Side-chain swaps in a nanobody modelled against a Cellulomonas anti-sigma factor antagonist

The starting design is a 113-residue nanobody that sits across a strand and a helix of its target, an anti-sigma factor antagonist from Cellulomonas. Structures and outcomes here are computed rather than measured, so every statement about binding is a prediction drawn from a modelled interface.

Target sequence: MHRTTSITVQDDGTVTTVRLSGEIDVTTRDAGRRAVAAAAAGGLPVVLDLREVEFIDSSGVAFLLQCHRACTSAGLDCRLRDVPRQAEVVLTVLGLRDVLPVVRDHASAGR

Starting nanobody: QVQLQESGGGLVQPGGSLRLSCAASGTILRSNNVGWYRQAPGKERELVASILEGDNIYYAESVEGRFTISRDNVKNTLYLQMNSLKPEDTAMYYCRDFDTRSWGQGTQVTVSS

Structure prediction before any mutation:
């Protein structure tokens, strides 16, 4: 296994991007909670970037939900970006597509 | 309104140490939520370390075990102790007060052999 979980928090002045890579599972929980709390403290809308996620299980999805709840409790918009196909399938199976909004280049969320 | 000023940057060899400081001009740094970011040329600003209320401390994986964030509540000064510095730590370092949404001007850290 090359790299397990990596999490970075980046700020471009418009959004805070929490970038996740590798496997997102039960081992992500503690480091991820701290990273998301710090991201929410920045006061900008939060994007959870999943482009480099190689694997996600139900524990990883629970983490994404906790991230979303932490941001919305702070009054911040929180969306997923670049969700890989495996993660899209997991979210669909768990009935969570409506709970975790996804960023799109064009505003097609109403379709 | 709050103006944050970083200091303590400089040129150092790999393996060296620096201590960054951040103080507010005018009003005191009383915020419970503070942190350090860095920005290398051509990259976005990355959160390096933060202290949130309840002693919730975050470190980026790339610096954990080498950097220590701390705060002196008497002097109202935020610190970043940077040990075992590597060339990839080269960046402009910024102090952040999350409660006032203030940034500092930045202090340059250059790690070069």

Numbering is sequential along each chain, not by an antibody scheme. In the binder's framework, Arg45 and Leu47 pair backbone to backbone with target strand residues Asp11 and Val9, while Glu44 lies near the like-charged target Asp12. In CDR2, Leu52 rests on Ala37, Ala38 and Ala41 of the target helix, and Tyr58 on its Arg34 and Ala35. In CDR3, Phe98 covers target Ala41 and Gly42 at the end of the helix, and Arg96 hydrogen-bonds to the Gly42 backbone.

All swaps are in the binder. Each mutant is built from, and compared with, the best design so far, called the parent.

Mutant 1. If p.Ile57Leu + p.Phe98Tyr is tested, it should come out behind the parent. Leu57 in CDR2 only grazes target Arg34, as isoleucine does, and Tyr98 keeps the phenylalanine's contacts with target Ala41 and Gly42. The added hydroxyl may be poorly suited to this small nonpolar patch, but the unchanged contacts do not explain the loss.

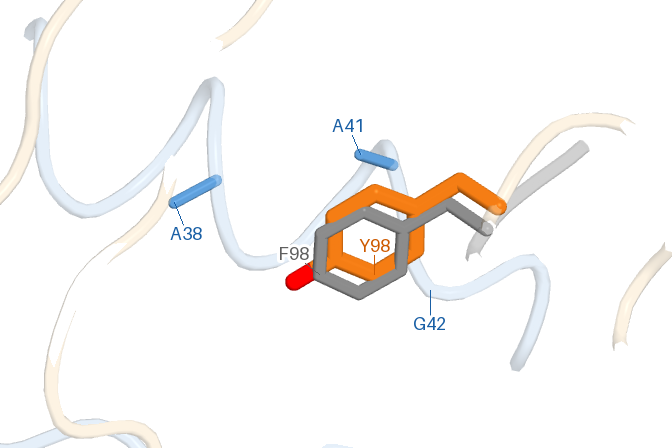
The swap p.Phe98Tyr beside target Ala38, Ala41 and Gly42, with the old side chain gray, the new one orange and target residues blue. In every panel, a dashed line is a polar contact in that particular model; the text goes by what most predictions agree on, which may be fewer bonds.

Mutant 2. Summed up briefly, the prediction for p.Ser50Leu + p.Tyr58Arg + p.Phe98Pro is much worse. The nanobody adopts a different pose. Arg58 leaves the helix to lie against target Val93 and bond to its backbone, Leu50 brushes target Leu94 instead of Ala38, and Pro98 just reaches target Val26 and Asp57. Losing both aromatic rings plausibly removes too much of the surface that covers the helix.

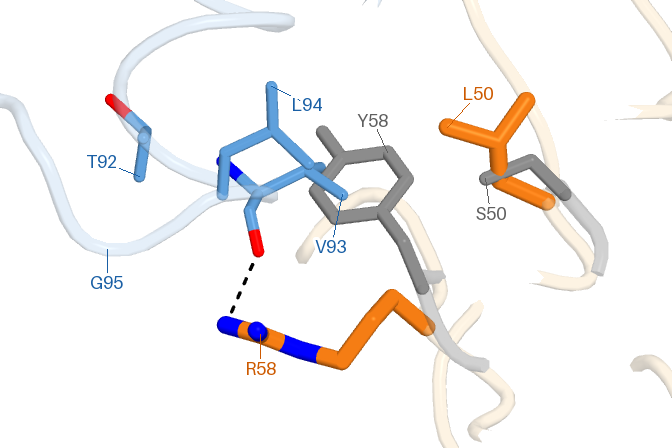
The swaps p.Tyr58Arg and p.Ser50Leu near target Val93 and Leu94, with the old binder overlaid on the new pose.

Mutant 3. If we introduce p.Leu52Ile + p.Tyr58Arg + p.Arg96Lys, we expect looser binding. The pose shifts, taking Ile52 from the helix alanines to target Val26. Lys96 trades the bond to target Gly42 for a salt bridge with target Glu23, but Arg58 lands near target Arg29, where like-charge repulsion may offset that gain.

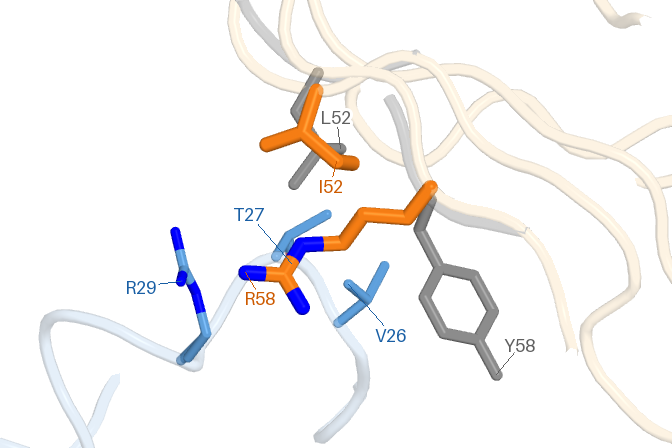
The swaps p.Tyr58Arg and p.Leu52Ile near target Val26 and Arg29, with the old binder overlaid on the new pose.

Mutant 4. With p.Ser50Ile + p.Tyr58His + p.Arg96Lys, the binder is predicted to engage the target far less readily. In its altered pose, His58 rests on target Leu96 and Val99, Ile50 skims target Leu94, and Lys96 has no lasting partner. The smaller, more polar histidine ring may be a poor substitute for tyrosine, or isoleucine may crowd the spot where Ser50 approaches target Ala38.

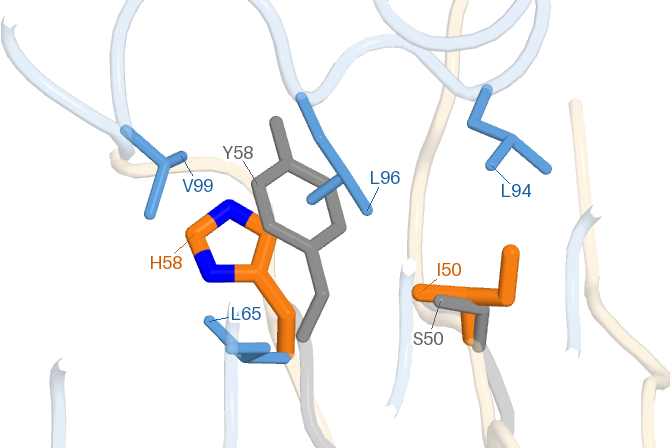
The swaps p.Tyr58His and p.Ser50Ile near target Leu94, Leu96 and Val99, with the old binder overlaid on the new pose.

Mutant 5. Put to the test, p.Leu52Tyr + p.Asn56Asp + p.Arg96Asn should fall far behind the parent. No reliable complex emerges, so only the old contacts offer clues. Tyrosine may be too bulky for the place Leu52 occupies on the target alanines, and Asn96 may be too short to reach target Gly42. Asn56 is only marginally in contact with target Arg34 and Ala37, so its role is unclear.

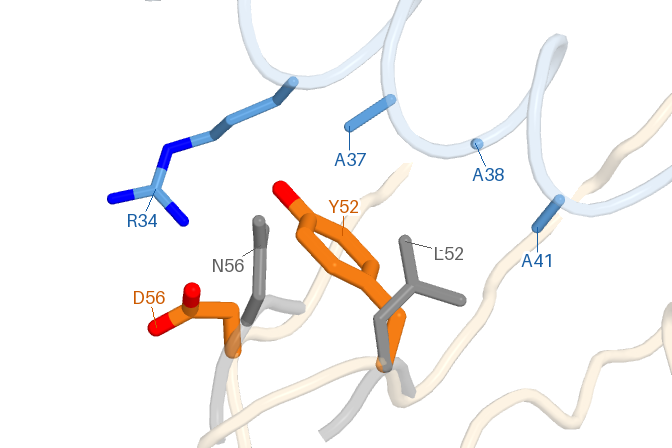
The swaps p.Leu52Tyr and p.Asn56Asp beside target Arg34, Ala37, Ala38 and Ala41, with the mutant overlaid on the parent's pose.

Mutant 6. For p.Asn56Tyr + p.Phe98Ile, the short forecast is much worse. The model cannot place this binder with confidence. A large ring replaces the small amide near target Arg34 and Ala37, while a beta-branched side chain replaces the flat ring over target Ala41 and Gly42. Either change of shape could spoil the fit.

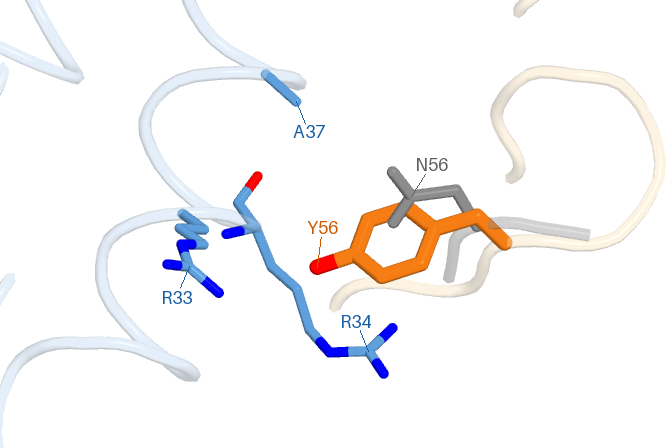
The swap p.Asn56Tyr beside target Arg33, Arg34 and Ala37, with the mutant overlaid on the parent's pose.

Mutant 7. On introducing p.Ser50Phe + p.Arg96Pro + p.Phe98Met, we should see far looser binding. Again there is no dependable pose. Proline cannot donate the hydrogen bond that Arg96 gives target Gly42 and may distort the base of CDR3, while Phe50 adds considerable bulk near target Ala38. Any effect of Met98 is hidden among these changes.

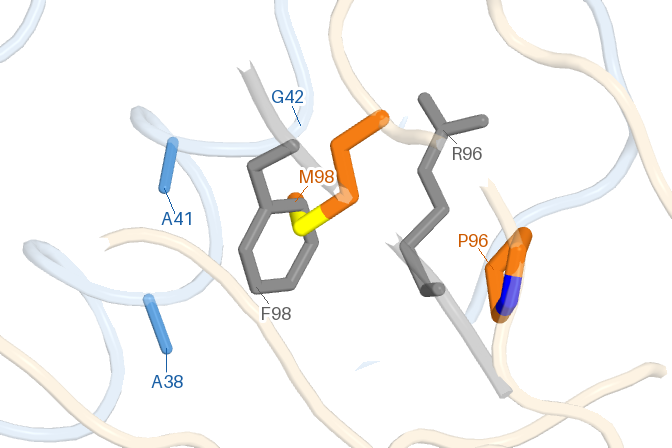
The swaps p.Phe98Met and p.Arg96Pro beside target Ala38, Ala41 and Gly42, with the mutant overlaid on the parent's pose.

Mutant 8. Carrying p.Ile57Asp + p.Arg96Lys + p.Phe98Met, the binder is predicted to bind the target more readily. Lys96 exchanges the Gly42 bond for a salt bridge with target Asp11, adding a charge pair beside the paired strands. Asp57 makes a backbone hydrogen bond to target Arg34, which isoleucine only grazes, and the flexible Met98 keeps hold of target Ala41.

Elsewhere, binder Asn33 meets target Ala41 as Leu52 leaves it, binder Tyr37 settles against target Asp11, and binder Asn56 bonds to target Arg33. No swap can be credited alone, and Lys96 and Met98 both occur in earlier, poorer mutants, so context appears to matter. All three are carried forward in the new parent.

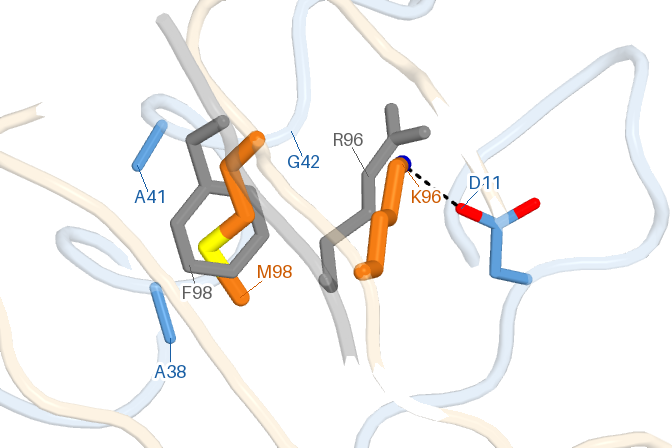
The swaps p.Phe98Met and p.Arg96Lys beside target Asp11, Ala38, Ala41 and Gly42.

Mutant 9. If p.Leu52Met + p.Tyr58Glu is tested, it should finish well behind the parent. There, Tyr58 spans strand and helix, touching target Val9, Arg34, Ala35 and Ala38. In the mutant's different pose, Glu58 lies on target Leu65, and Met52 leaves Ala37 and Ala38 for target Ala62 and Leu65. Glutamate might seem a natural partner for Arg34, but it probably cannot replace a ring across this largely nonpolar surface.

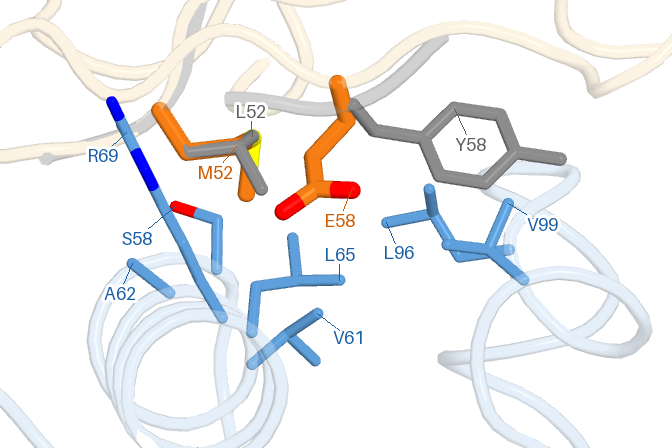
The swaps p.Tyr58Glu and p.Leu52Met near target Ala62 and Leu65, with the old binder overlaid on the new pose.

Mutant 10. The computed verdict on p.Asn33Phe + p.Asn56Gln + p.Tyr58Thr is much worse. No convincing arrangement is found. Threonine is probably too short to span strand and helix as Tyr58 does, and Phe33 in CDR1 may crowd target Ala41. Whether Gln56 could preserve the asparagine's bond to target Arg33 cannot be judged here.

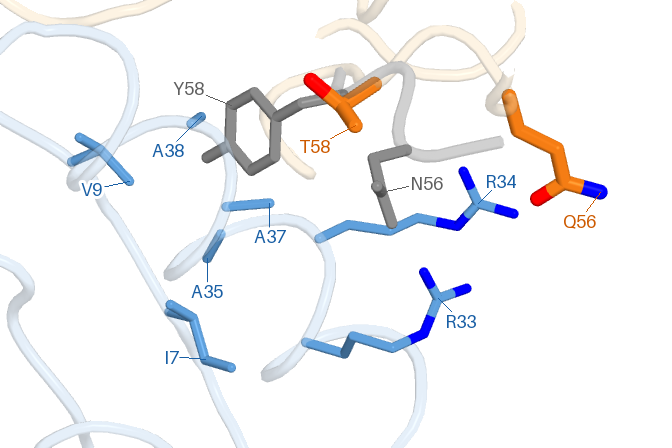
The swaps p.Tyr58Thr and p.Asn56Gln beside target Val9, Arg33, Arg34 and Ala38, with the mutant overlaid on the parent's pose.

Mutant 11. If we introduce p.Leu52Val + p.Asp55Ser, we expect tighter binding. Although shorter than leucine, Val52 reaches target Ala41 as well as Ala37 and Ala38. Ser55 gives up the backbone hydrogen bond that Asp55 makes to target Arg33 and only brushes target Arg34 and Ala37. Binder Asn56 also releases Arg33 and rests against Arg34. The smaller side chains may let CDR2 sit more snugly on the helix, outweighing the lost bonds. Both swaps pass into the new parent.

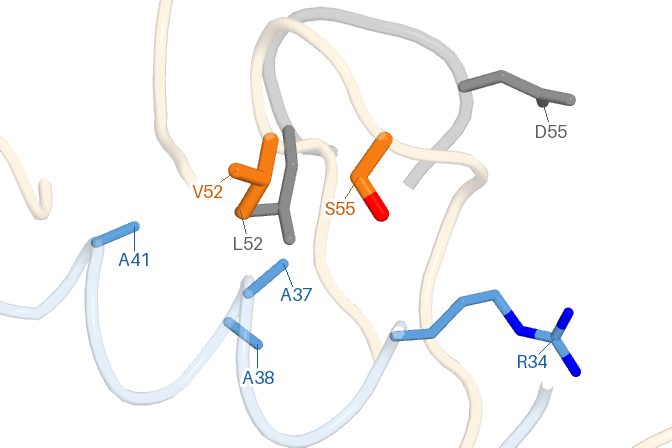
The swaps p.Leu52Val and p.Asp55Ser beside target Arg34, Ala37, Ala38 and Ala41.

Mutant 12. Given p.Val52Leu + p.Ser55Asp + p.Asn56Gln, the binder should take to the target less readily. This reverses the last two swaps and lengthens the amide at position 56. Leu52 again misses target Ala41, Asp55 makes only glancing contact with target Arg34, and Gln56 bonds to target Arg33 where asparagine rests on Arg34. The result supports the inference that close packing on the helix is worth more than a bond to Arg33.

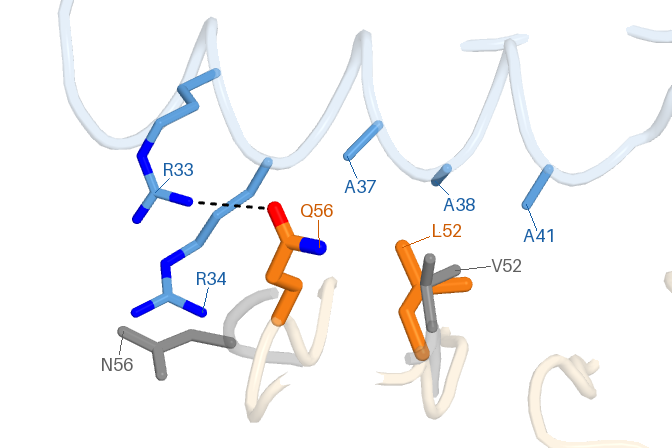
The swaps p.Val52Leu and p.Asn56Gln beside target Arg33, Arg34, Ala37, Ala38 and Ala41.

Mutant 13. When tested, p.Asn56Tyr + p.Tyr58Gly + p.Arg101Val should trail the parent by a wide margin. The complex cannot be modelled with confidence. Glycine removes the entire side chain between target Val9 and the helix, and a tyrosine at position 56, beside target Arg34, does not make up for it. Binder Arg101 only skirts the target loop from Gly42 to Leu44, so its loss seems a less likely cause.

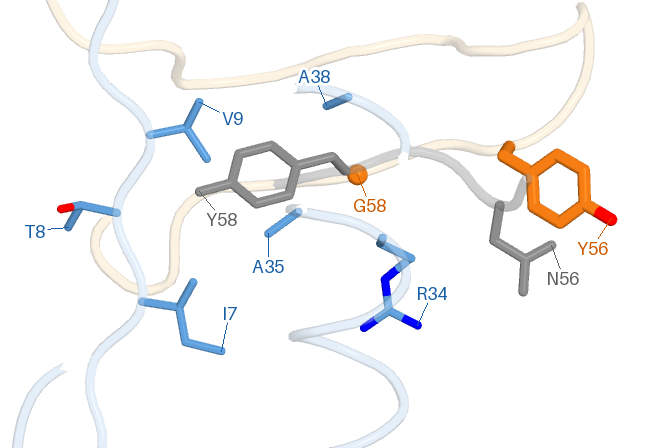
The swaps p.Tyr58Gly and p.Asn56Tyr beside target Val9, Arg34, Ala35 and Ala38, with the mutant overlaid on the parent's pose.

Mutant 14. In brief, p.Asn33Thr + p.Tyr58Leu is predicted to be much worse. It too lacks a trustworthy pose. Leucine keeps position 58 hydrophobic but lacks the ring's reach and flat face, which suggests that nonpolar character alone is not enough against target Val9 and the helix. Replacing Asn33, which touches target Ala41, may also contribute.

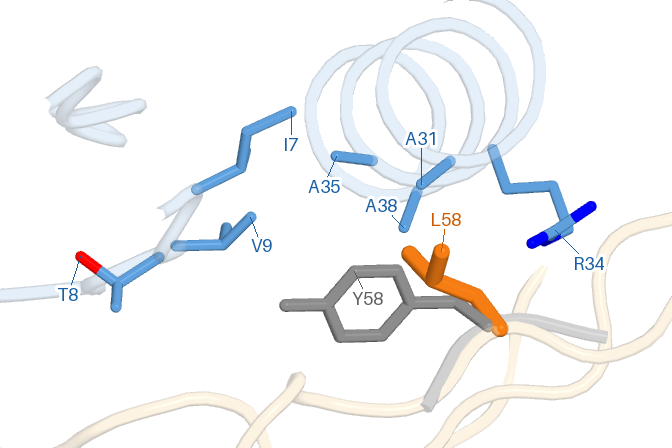
The swap p.Tyr58Leu beside target Val9, Arg34, Ala35 and Ala38, with the mutant overlaid on the parent's pose.

Mutant 15. If we bring in p.Asn33Leu + p.Val52Phe + p.Lys96Arg, the model anticipates much looser binding. No stable placement is obtained, even with Tyr58 intact. Binder positions 33 and 52 both face target Ala41, and enlarging them together may hold the helix away. Arginine retains the positive charge at position 96, but whether it could keep the lysine's salt bridge with target Asp11 is unknown.

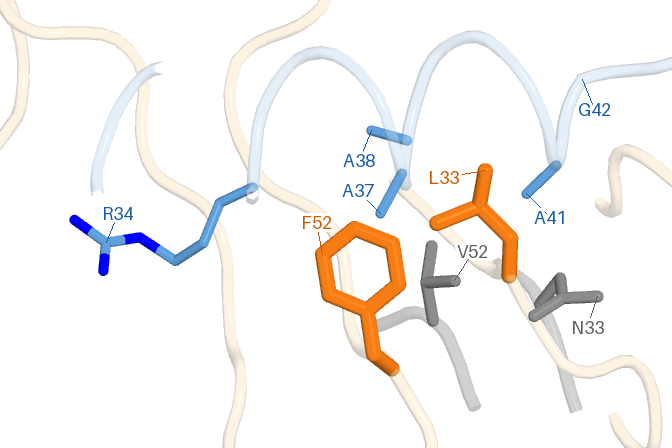
The swaps p.Val52Phe and p.Asn33Leu beside target Ala37, Ala38 and Ala41, with the mutant overlaid on the parent's pose.

Mutant 16. Bearing p.Ser55Gly + p.Tyr58Arg + p.Arg101Lys, the binder is expected to bind far less readily. In a new pose, Lys101 leaves the edge of the target loop to rest on target Thr5 and Glu23, form a salt bridge with Asp25 and hydrogen-bond to Thr27. Meanwhile, Arg58 scarcely reaches target Val26 and Gly55 has no consistent contact. One well-connected lysine apparently cannot repay the loss of CDR2 packing on the helix.

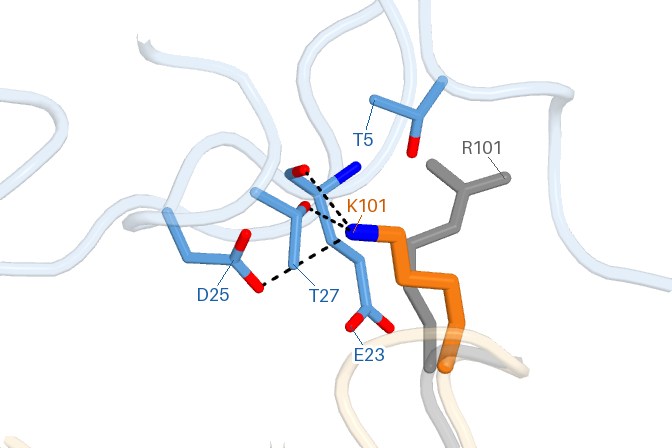
The swap p.Arg101Lys near target Thr5, Glu23, Asp25 and Thr27, with the old binder overlaid on the new pose.

Mutant 17. If p.Ser55Asp + p.Tyr58Asp + p.Arg101Lys is tested, it should come out far behind the parent. The model settles on no credible pose. Asp55 is compatible with this site in earlier designs, and position 101 is peripheral. Suspicion therefore falls on Asp58, which would put a short, charged side chain where the ring covers target Val9, Ala35 and Ala38.

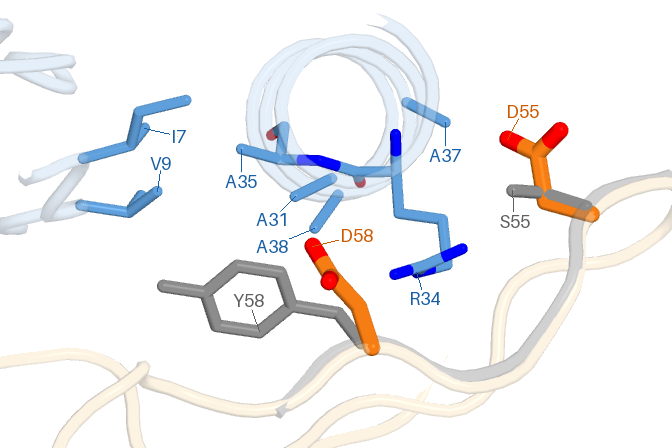
The swaps p.Tyr58Asp and p.Ser55Asp beside target Val9, Arg34, Ala37 and Ala38, with the mutant overlaid on the parent's pose.

The best design overall is mutant 11, which differs from the start by p.Leu52Val + p.Asp55Ser + p.Ile57Asp + p.Arg96Lys + p.Phe98Met. It is predicted to bind better than the starting nanobody, and its interface is modelled with confidence.

Final nanobody: QVQLQESGGGLVQPGGSLRLSCAASGTILRSNNVGWYRQAPGKERELVASIVEGSNDYYAESVEGRFTISRDNVKNTLYLQMNSLKPEDTAMYYCKDMDTRSWGQGTQVTVSS

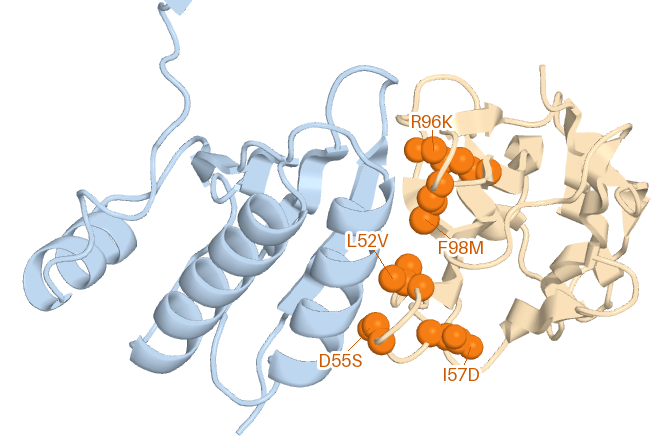
The whole final complex, with the target pale blue, the binder pale orange and side chains that differ from the start as orange spheres.

The predictions favor a binder that holds this target's strand and helix together. On the strand, framework Arg45 and Leu47 pair with the backbone of target Asp11 and Val9. Binder Tyr37 and Trp103 pack around Asp11, Lys96 supplies its countercharge, and Glu44 forms a salt bridge with target Arg19. Between strand and helix, the models favor the broad ring of Tyr58. Every mutant that replaces it loses the pose, although each also carries other swaps.

Along the alanine-rich helix, the preference is for modest side chains that fit closely: a compact valine at binder position 52, asparagine at 33, and a flexible methionine at 98 over target Ala41 and Gly42. Near target Arg34, the favored CDR2 has the small polar residues Ser55, Asn56 and Asp57. The predictions argue against replacing Tyr58, adding bulk at binder positions 33, 50, 52 or 56, and pursuing extra polar bonds at the expense of packing on the helix.